# Nanobody design review: a Fulvivirga thioredoxin family protein

The site on this Fulvivirga thioredoxin family protein poses a mixed chemical problem. A tryptophan, a tyrosine and several aliphatic side chains lie among charged residues, spread over loops and helices. A binder has to cover the nonpolar surface without stranding the neighboring charges and backbone groups, which need partners once water is displaced.

Target sequence: MEKKIVSDEEFEKVINAHDKVMVKFSADWCGVCKRFAPIYNRLAAEEKYGHINFVEVSAEQAPKTRLKAGVYSLPFFATFEKGALKDKVTSDNKEKVIALLEEL

Starting nanobody: QVQLAETGGGLVQPGGARTLSCAASESVRSLVATGWYRQAPGKPRELVAEISRDGDKPYGDSLKGRFTISRDNAANTVNLQMNNLAPEDTALYYCNAFPRPRDGGGFYWGQGTQVTVSS

Predicted structure:
């Protein structure tokens, strides 16, 4: 599944259109976020996660979405199931992000 | 760590106007975003308005265009002009800042200022 950058205006539609959504919050000034991007893209392409919709949200451009996920640091990862926040983590550790995917 | 202080709350009659002001301990023009949120009794906190460093101003859907956010760089404040206030605008209003991360970016909240619109 290819990564999709989602706006504040689109986000509610995305989490209501897909049973399982993984969200990465990032910013262009966040070096850790940039270093994690290829890892996230690789996870999004794995067949075993083909049932999960992977999206990215710009933290600067999405105040409503930041509030909804409870973002407090970057990079930030949140999972939504059937339109509701399920779990979240702030980490640059691939294994912690995989743990979110495995629980989703 | 950014410290935020809200002022301008109080009692106001329906149809009235009020300006809330948020003073920041750092330069407001250097913050990624600064904005106003509110929480009415028994309701979740919601976006009122935010202003980004680039000047974008997203507003909450419940405001019907009555509120205006602005940045005053000389006073180092972010201000919320509220017009035509109604009882449903009664809430605790919070200032929020999203500074550039030194370690991944944190959100900072003020203590809030109460606006009460008496019916």
């Amino acid at each position: 599944m290819e990564k999709k950058i989602v706006s504040d205006e689109e986000f509610e539609k995305v989490i209501n259109a897909h049973d399982k959504v993984m969200v990465k919050f990032s910013a262009d000034w966040c070096g850790v976020c940039k270093r994690f991007a290829p890892i996230y893209n690789r996870l999004a392409a794995e067949e075993k996660y083909g049932h999960i919709n992977f999206v990215e949200v710009s933290a600067e451009q999405a105040p409503k979405t930041r509030l909804k996920a409870g973002v407090y640091s970057l990079p930030f990862f949140a999972t939504f199931e059937k339109g509701a926040l399920k779990d979240k983590v702030t980490s640059d550790n691939k294994e912690k992000v995989i743990a979110l995917l495995e629980e989703l | 760590q950014v410290q935020l202080a809200e002022t301008g709350g109080g009692l106001v009659q329906p149809g009235g106007a009020r300006t809330l002001s948020c003073a920041a301990s750092e330069s407001v023009r250097s913050l990624v975003a600064t904005g106003w949120y509110r929480q009415a009794p028994g309701k979740p906190r919601e976006l009122v308005a935010e202003i980004s460093r680039d000047g974008d101003k997203p507003y909450g859907d419940s405001l019907k265009g009555r509120f205006t956010i602005s940045r005053d760089n000389a006073a180092n404040t972010v201000n919320l002009q509220m017009n035509n206030l109604a009882p449903e605008d009664t809430a605790l209003y919070y200032c929020n800042a999203f500074p550039r991360p030194r370690d991944g970016g944190g959100f900072y909240w003020g203590q809030g200022t109460q606006v009460t619109v008496s019916s």

Numbering runs sequentially along each chain rather than following an antibody scheme. All structures and binding effects here are computed, not measured.

In the starting model, the binder's framework residues Y37, L47, D61 and W109, with E50 and P58 of CDR2, face the target helix carrying P63, K64, R66 and L67. Binder V32 in CDR1 rests against target W29 and E60, while CDR3 reaches target W29, A59, R66, S73 and L74.

## CDR3 across the target loops

The first candidate combines two CDR3 substitutions, P101V and F107L, and the prediction, in summary, is an improvement. Binder V101 gives up the proline's contact with target W29, but binder R100 now leans on that ring, and binder D103 gains a salt bridge to target R35. L107 keeps the phenylalanine's contact with target R66 and adds target V71 and Y72, including a hydrogen bond between its backbone and that of Y72. The loop seems to settle more favorably, though neither substitution can be credited alone. Both are carried forward.

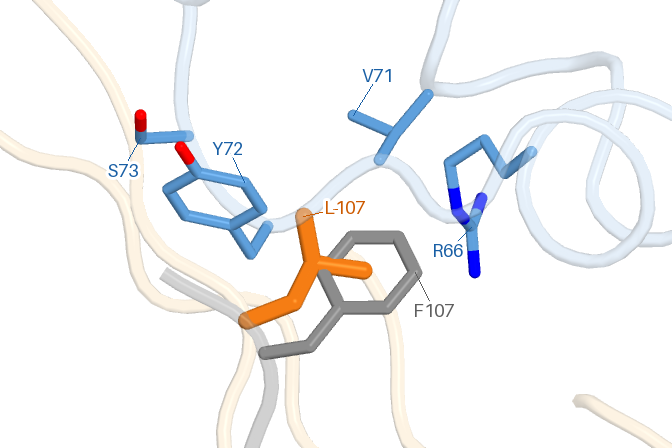
F107L is shown with target R66, V71, Y72 and S73, with the old side chain in gray, the new one in orange and target residues in blue. Throughout, dashed lines are the polar contacts of just the one model drawn; the text counts only contacts that most of the models share.

In terms of predicted binding, F98L in CDR3 is a step backward from the best design so far. The phenylalanine spans target W29, A59, R66 and L74, whereas leucine reaches only W29. Being hydrophobic is apparently not enough where a broad ring can bridge several parts of the site. F98 stays.

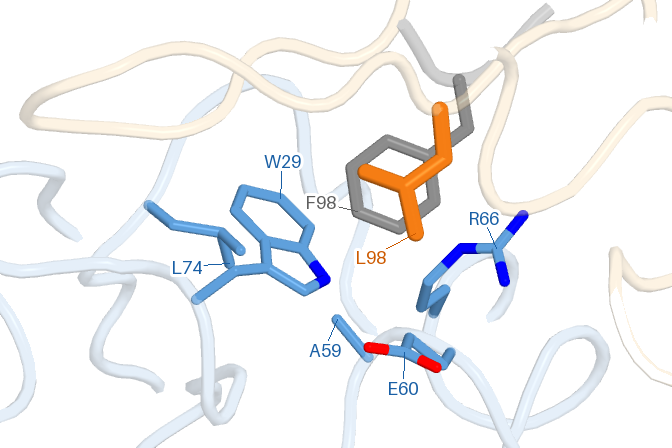
F98L is shown with target W29, A59, E60, R66 and L74.

## CDR2 and the base of CDR3

If R53K is made in CDR2, binding is likely to be comparable. The arginine forms a salt bridge with target E60, while the lysine finds no lasting partner. That particular bridge therefore seems dispensable, at least when the positive charge remains. The design keeps R53.

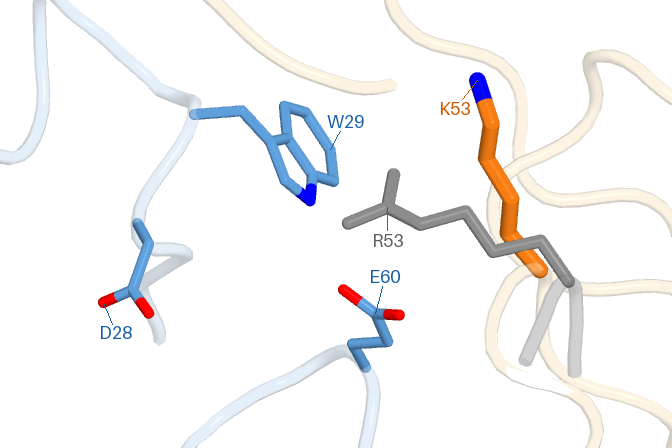
R53K is shown with target D28, W29 and E60.

What is modeled next is N96P, at the base of CDR3, and it appears to impair binding severely. The asparagine only grazes target R66, yet with proline the binder cannot be placed reliably on the target. So slight a contact does not explain the loss. Proline removes a backbone hydrogen bond donor and restricts the chain, which may disturb the start of the loop. N96 stays.

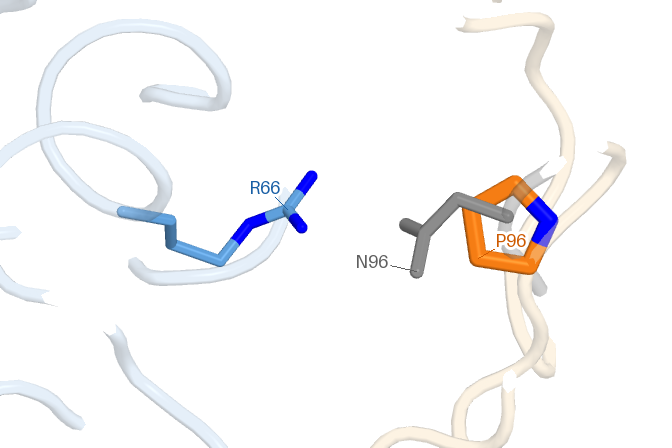
N96P is shown with target R66.

For R53N in CDR2, the prediction amounts to a setback. Like lysine, asparagine loses the salt bridge to target E60 and holds no steady contact, so the bridge alone cannot account for the difference. The two candidates together suggest that a long, positive side chain is useful near this acidic residue even without direct pairing. R53 is retained.

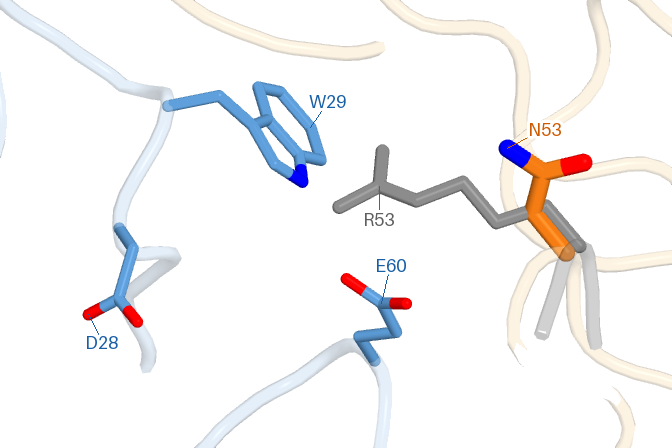
R53N is shown with target D28, W29 and E60.

In computed binding, E50I in CDR2 is a large step backward from the best design so far. The glutamate lies against target P63 and pairs with target R66, whereas the isoleucine candidate has no dependable bound arrangement. A plausible reason is that a nonpolar side chain leaves the arginine without its countercharge at the interface. E50 stays.

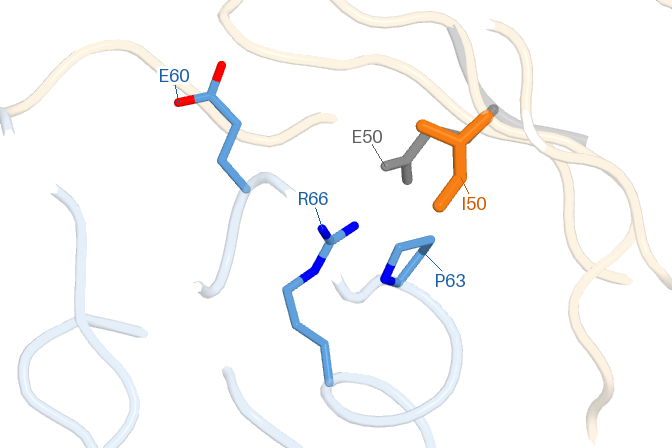
E50I, laid onto the earlier design's pose, is shown with target E60, P63 and R66.

## CDR3 beside target Y72 to L74

If G106A is made in CDR3, binding is expected to be better. Glycine and alanine both make only light contact with target Y72 and S73, but nearby binder D103 gains a hydrogen bond from its backbone to that of target G31. The methyl group may act indirectly, narrowing the conformations open to a glycine-rich loop. G106A joins the best design so far.

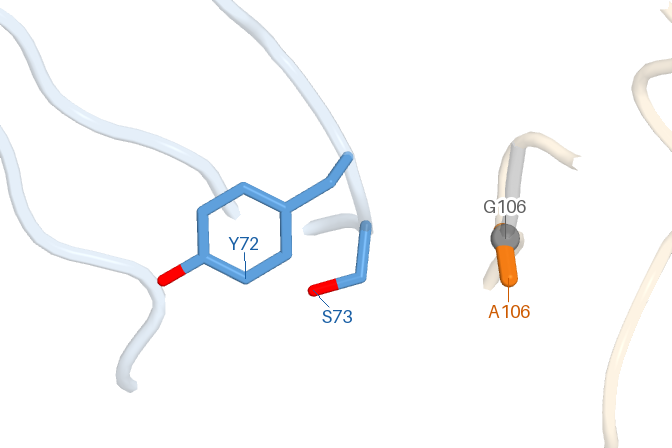
G106A is shown with target Y72 and S73.

Modeled one position earlier in CDR3, G105N appears to impair binding greatly. In the best design so far, binder G105 makes a main-chain hydrogen bond with target L74. The asparagine loses it and merely brushes target Y72 and S73, while binder D103 loses its hydrogen bonds and packing with target G31. Glycine's small size or backbone freedom may be what lets the loop sit well here. The substitution is dropped.

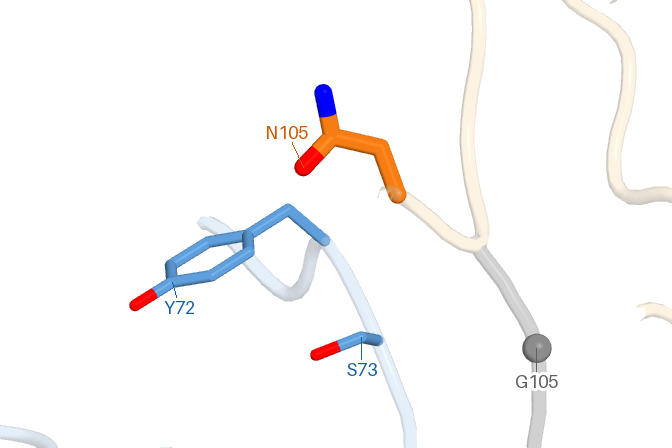
G105N is shown with target Y72 and S73, with the old binder laid onto the new pose.

The computed summary for G105N together with A106D is a major setback. This time N105 preserves the backbone bond to target L74, and D106 hydrogen bonds to target S73, which alanine only skims. However, binder D103 loses bonds to the backbone of target G31 and V32, and binder L107 leaves target V71. The aspartate's own effect is not isolated, but keeping the L74 bond is evidently insufficient when the surrounding contacts suffer. Neither substitution is kept.

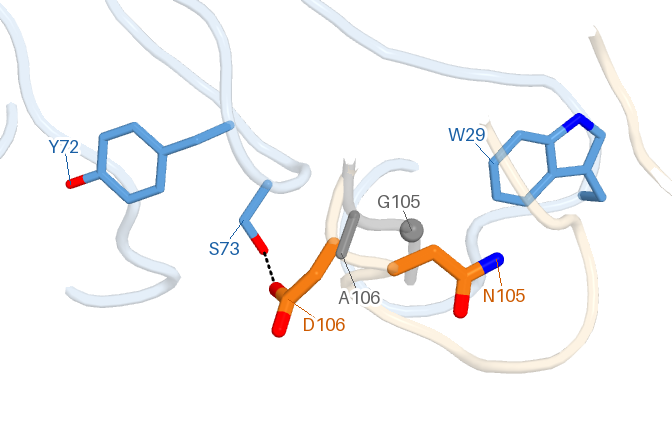
G105N and A106D are shown with target W29, Y72 and S73.

In terms of modeled binding, G105R falls behind the best design so far. The arginine exchanges the backbone bond with target L74 for a faint contact with target Y72, and binder D103 again lets go of target G31. A new salt bridge between binder R53 and target D28 does not make up the difference. This also fits a loop that accommodates a side chain poorly at this position, and G105 stays.

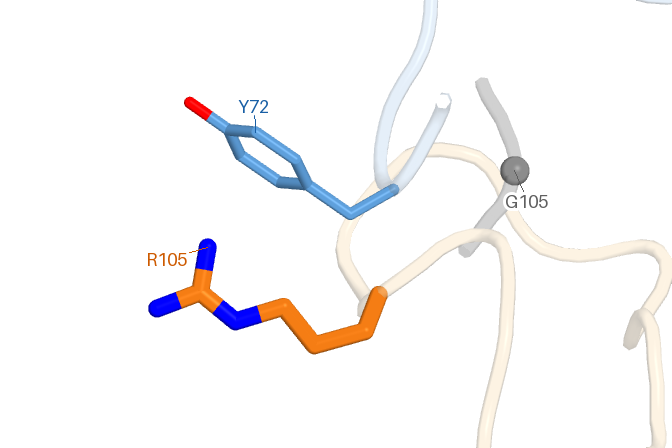
G105R is shown with target Y72, with the old binder laid onto the new pose.

## CDR2 against the target helix

If P58A is made in CDR2, predicted binding is much poorer. The proline ring sits against target P63, which alanine scarcely reaches. The losses spread: binder R45 and W109 both leave target L67, and binder R53 loses its bridge to target E60. The proline probably helps seat this whole face of the nanobody on the helix, and it is retained.

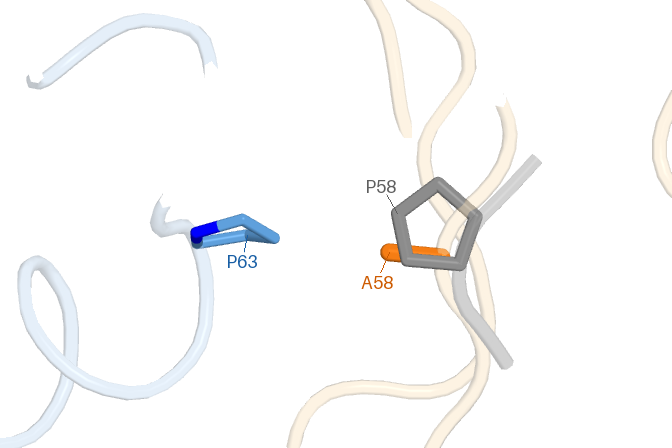
P58A is shown with target P63.

What is modeled in the next candidate is E50W, also in CDR2, and it appears to weaken binding sharply. In place of glutamate's contact with target P63 and salt bridge to target R66, there is no trustworthy pose to inspect. Tryptophan's bulk may contribute, but the much smaller isoleucine also fares very badly, so the missing negative charge is the simpler shared explanation. E50 stays.

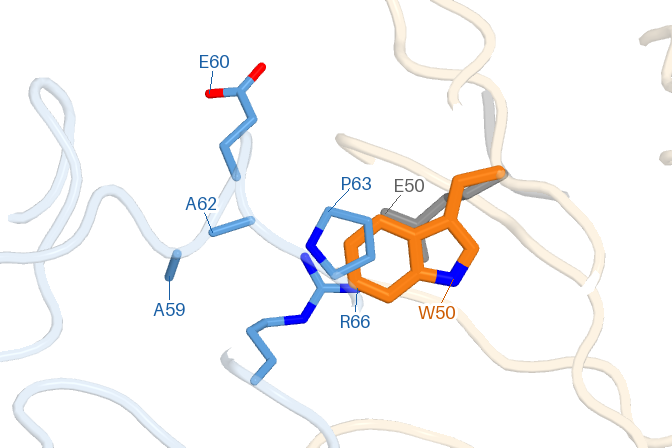
E50W, laid onto the earlier design's pose, is shown with target A59, E60, A62, P63 and R66.

For Y59L in CDR2, the prediction is a setback. The tyrosine has only a glancing contact with target K64, and leucine has none that persists. Around it, binder P58 leaves target P63 and binder D61 loses its salt bridge to target K64. Binder G105 gains a hydrogen bond to target S73, and binder D54 no longer sits near the like charge of target E60, but these do not compensate. Y59 may serve mainly to position its neighbors, and it is kept.

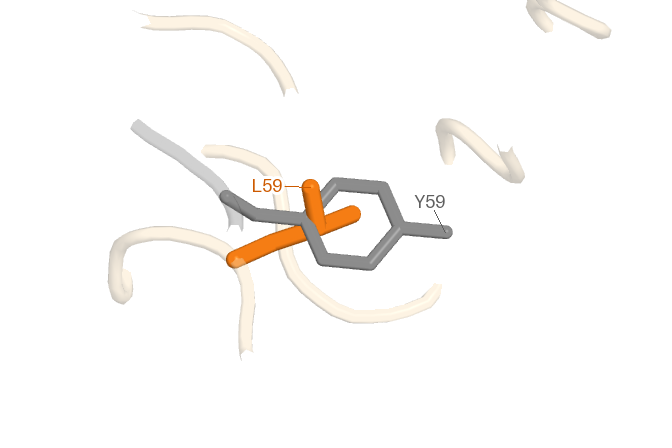
Y59L is shown with no target residue close enough to be drawn.

## CDR3 around target W29 to R35

In predicted binding, G105F is a step back from the best design so far. The ring makes nonpolar contacts with target W29, A59 and L74, but glycine's backbone bond to L74 is gone. Binder F98 also loses target W29 and A59, and binder R45 loses target L67. The new ring seems to compete for surface that F98 already covers. G105 stays, since every replacement tried disturbs contacts elsewhere in CDR3.

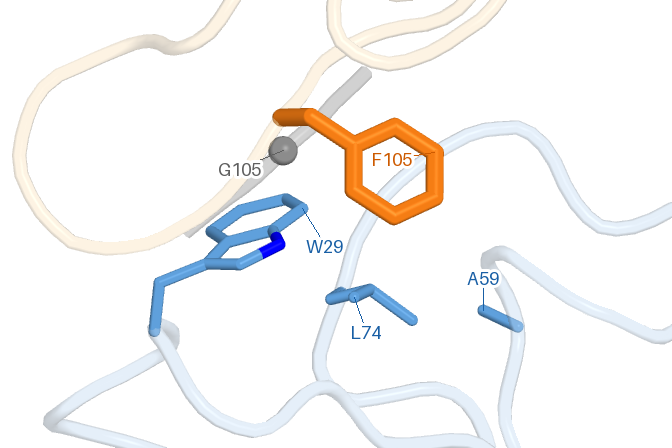
G105F is shown with target W29, A59 and L74.

If D103L is made in CDR3, binding is expected to be poorer. The aspartate nestles against target G31 and V32, hydrogen bonds to their backbone and forms a salt bridge with target R35. Leucine retains only the packing on target V32, and a new bond from binder G105 to target S73 does not offset the loss. A small carboxylate likely suits this spot because it can pair with both backbone amides and arginine. D103 stays.

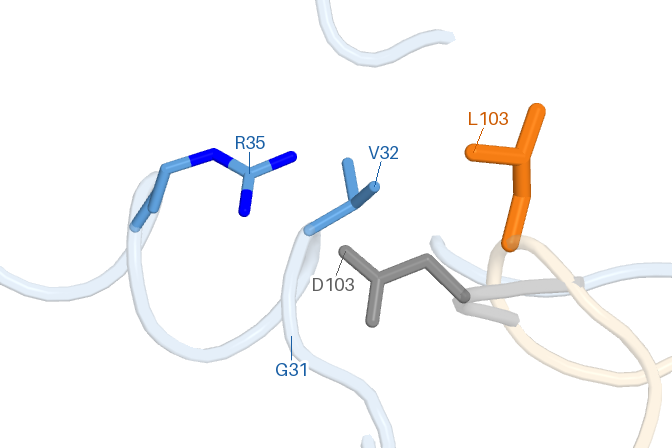
D103L is shown with target G31, V32 and R35.

When P99A is modeled in CDR3, it appears to enhance binding substantially. The proline has no consistent target contact, and alanine only grazes target W29. Binder Y37 even loses a hydrogen bond to target R66, and binder D103 loses some of its bonding to the backbone of target G31 and V32. The contacts do not explain the gain, although removing proline's constraint beside binder F98 may let the loop relax. P99A is carried forward.

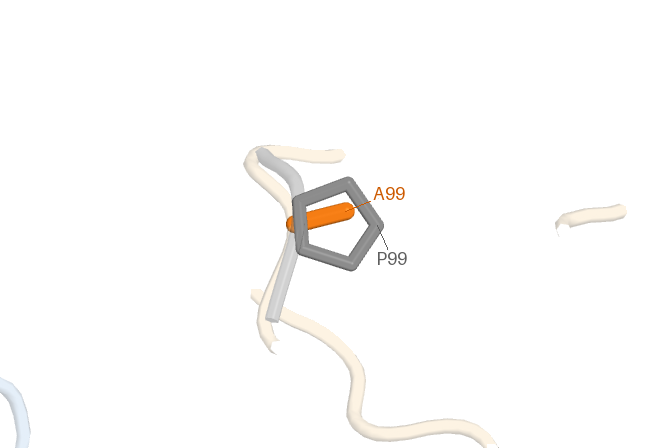
P99A is shown with no target residue close enough to be drawn.

The computed summary for F98Y in CDR3 is a large setback. Tyrosine keeps the phenylalanine's contacts with target W29, A59, E60 and L74 but loses target R66. Elsewhere, binder Y37 and D103 regain hydrogen bonds to target R66 and V32, respectively. The added hydroxyl may be costly to fit or bury. Leucine also loses the R66 contact, which suggests a pocket closely matched to phenylalanine, and F98 is kept.

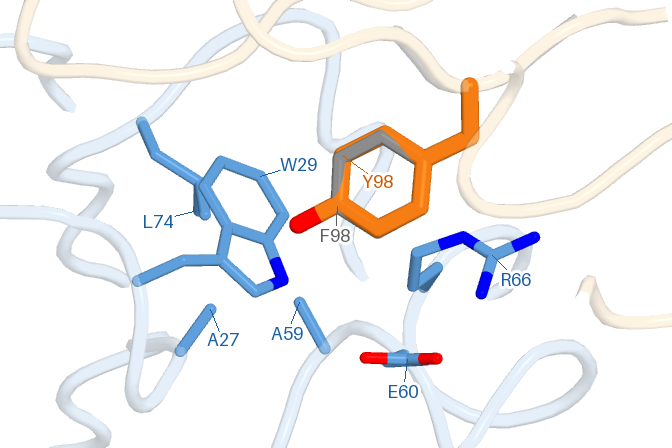
F98Y is shown with target A27, W29, A59, E60, R66 and L74.

## The interface as a whole

The best design overall carries P99A, P101V, G106A and F107L, all in CDR3. It is predicted to bind far better than the starting nanobody, and its interface is modeled with confidence.

Final sequence: QVQLAETGGGLVQPGGARTLSCAASESVRSLVATGWYRQAPGKPRELVAEISRDGDKPYGDSLKGRFTISRDNAANTVNLQMNNLAPEDTALYYCNAFARVRDGGALYWGQGTQVTVSS

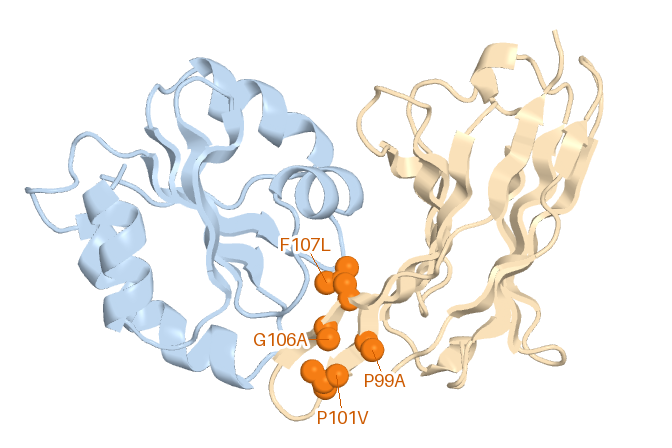
The final complex is shown with the target in pale blue, the binder in pale orange and the side chains that differ from the start as orange spheres.

The predictions favor a binder centered on phenylalanine at position 98, spanning target W29, A59, E60, R66 and L74. On the helix, they favor glutamate at binder position 50 opposite target R66 and proline at 58 against target P63, apparently supported by binder Y59. Position 53 tolerates either arginine or lysine.

Along CDR3, the models favor aspartate at 103 for target G31, V32 and R35, and glycine at 105 for backbone pairing with target L74. Leucine at 107 lies well against target V71 and Y72, though its benefit is seen only together with P101V. Alanine is preferred at 99 and 106, where the gains probably come from loop shape.

The predictions argue against nonpolar replacements for the binder's acids at 50 and 103, a side chain at 105, proline at 96, and either leucine or tyrosine at 98. A new local contact deserves caution whenever it costs the loop its existing hold on the target.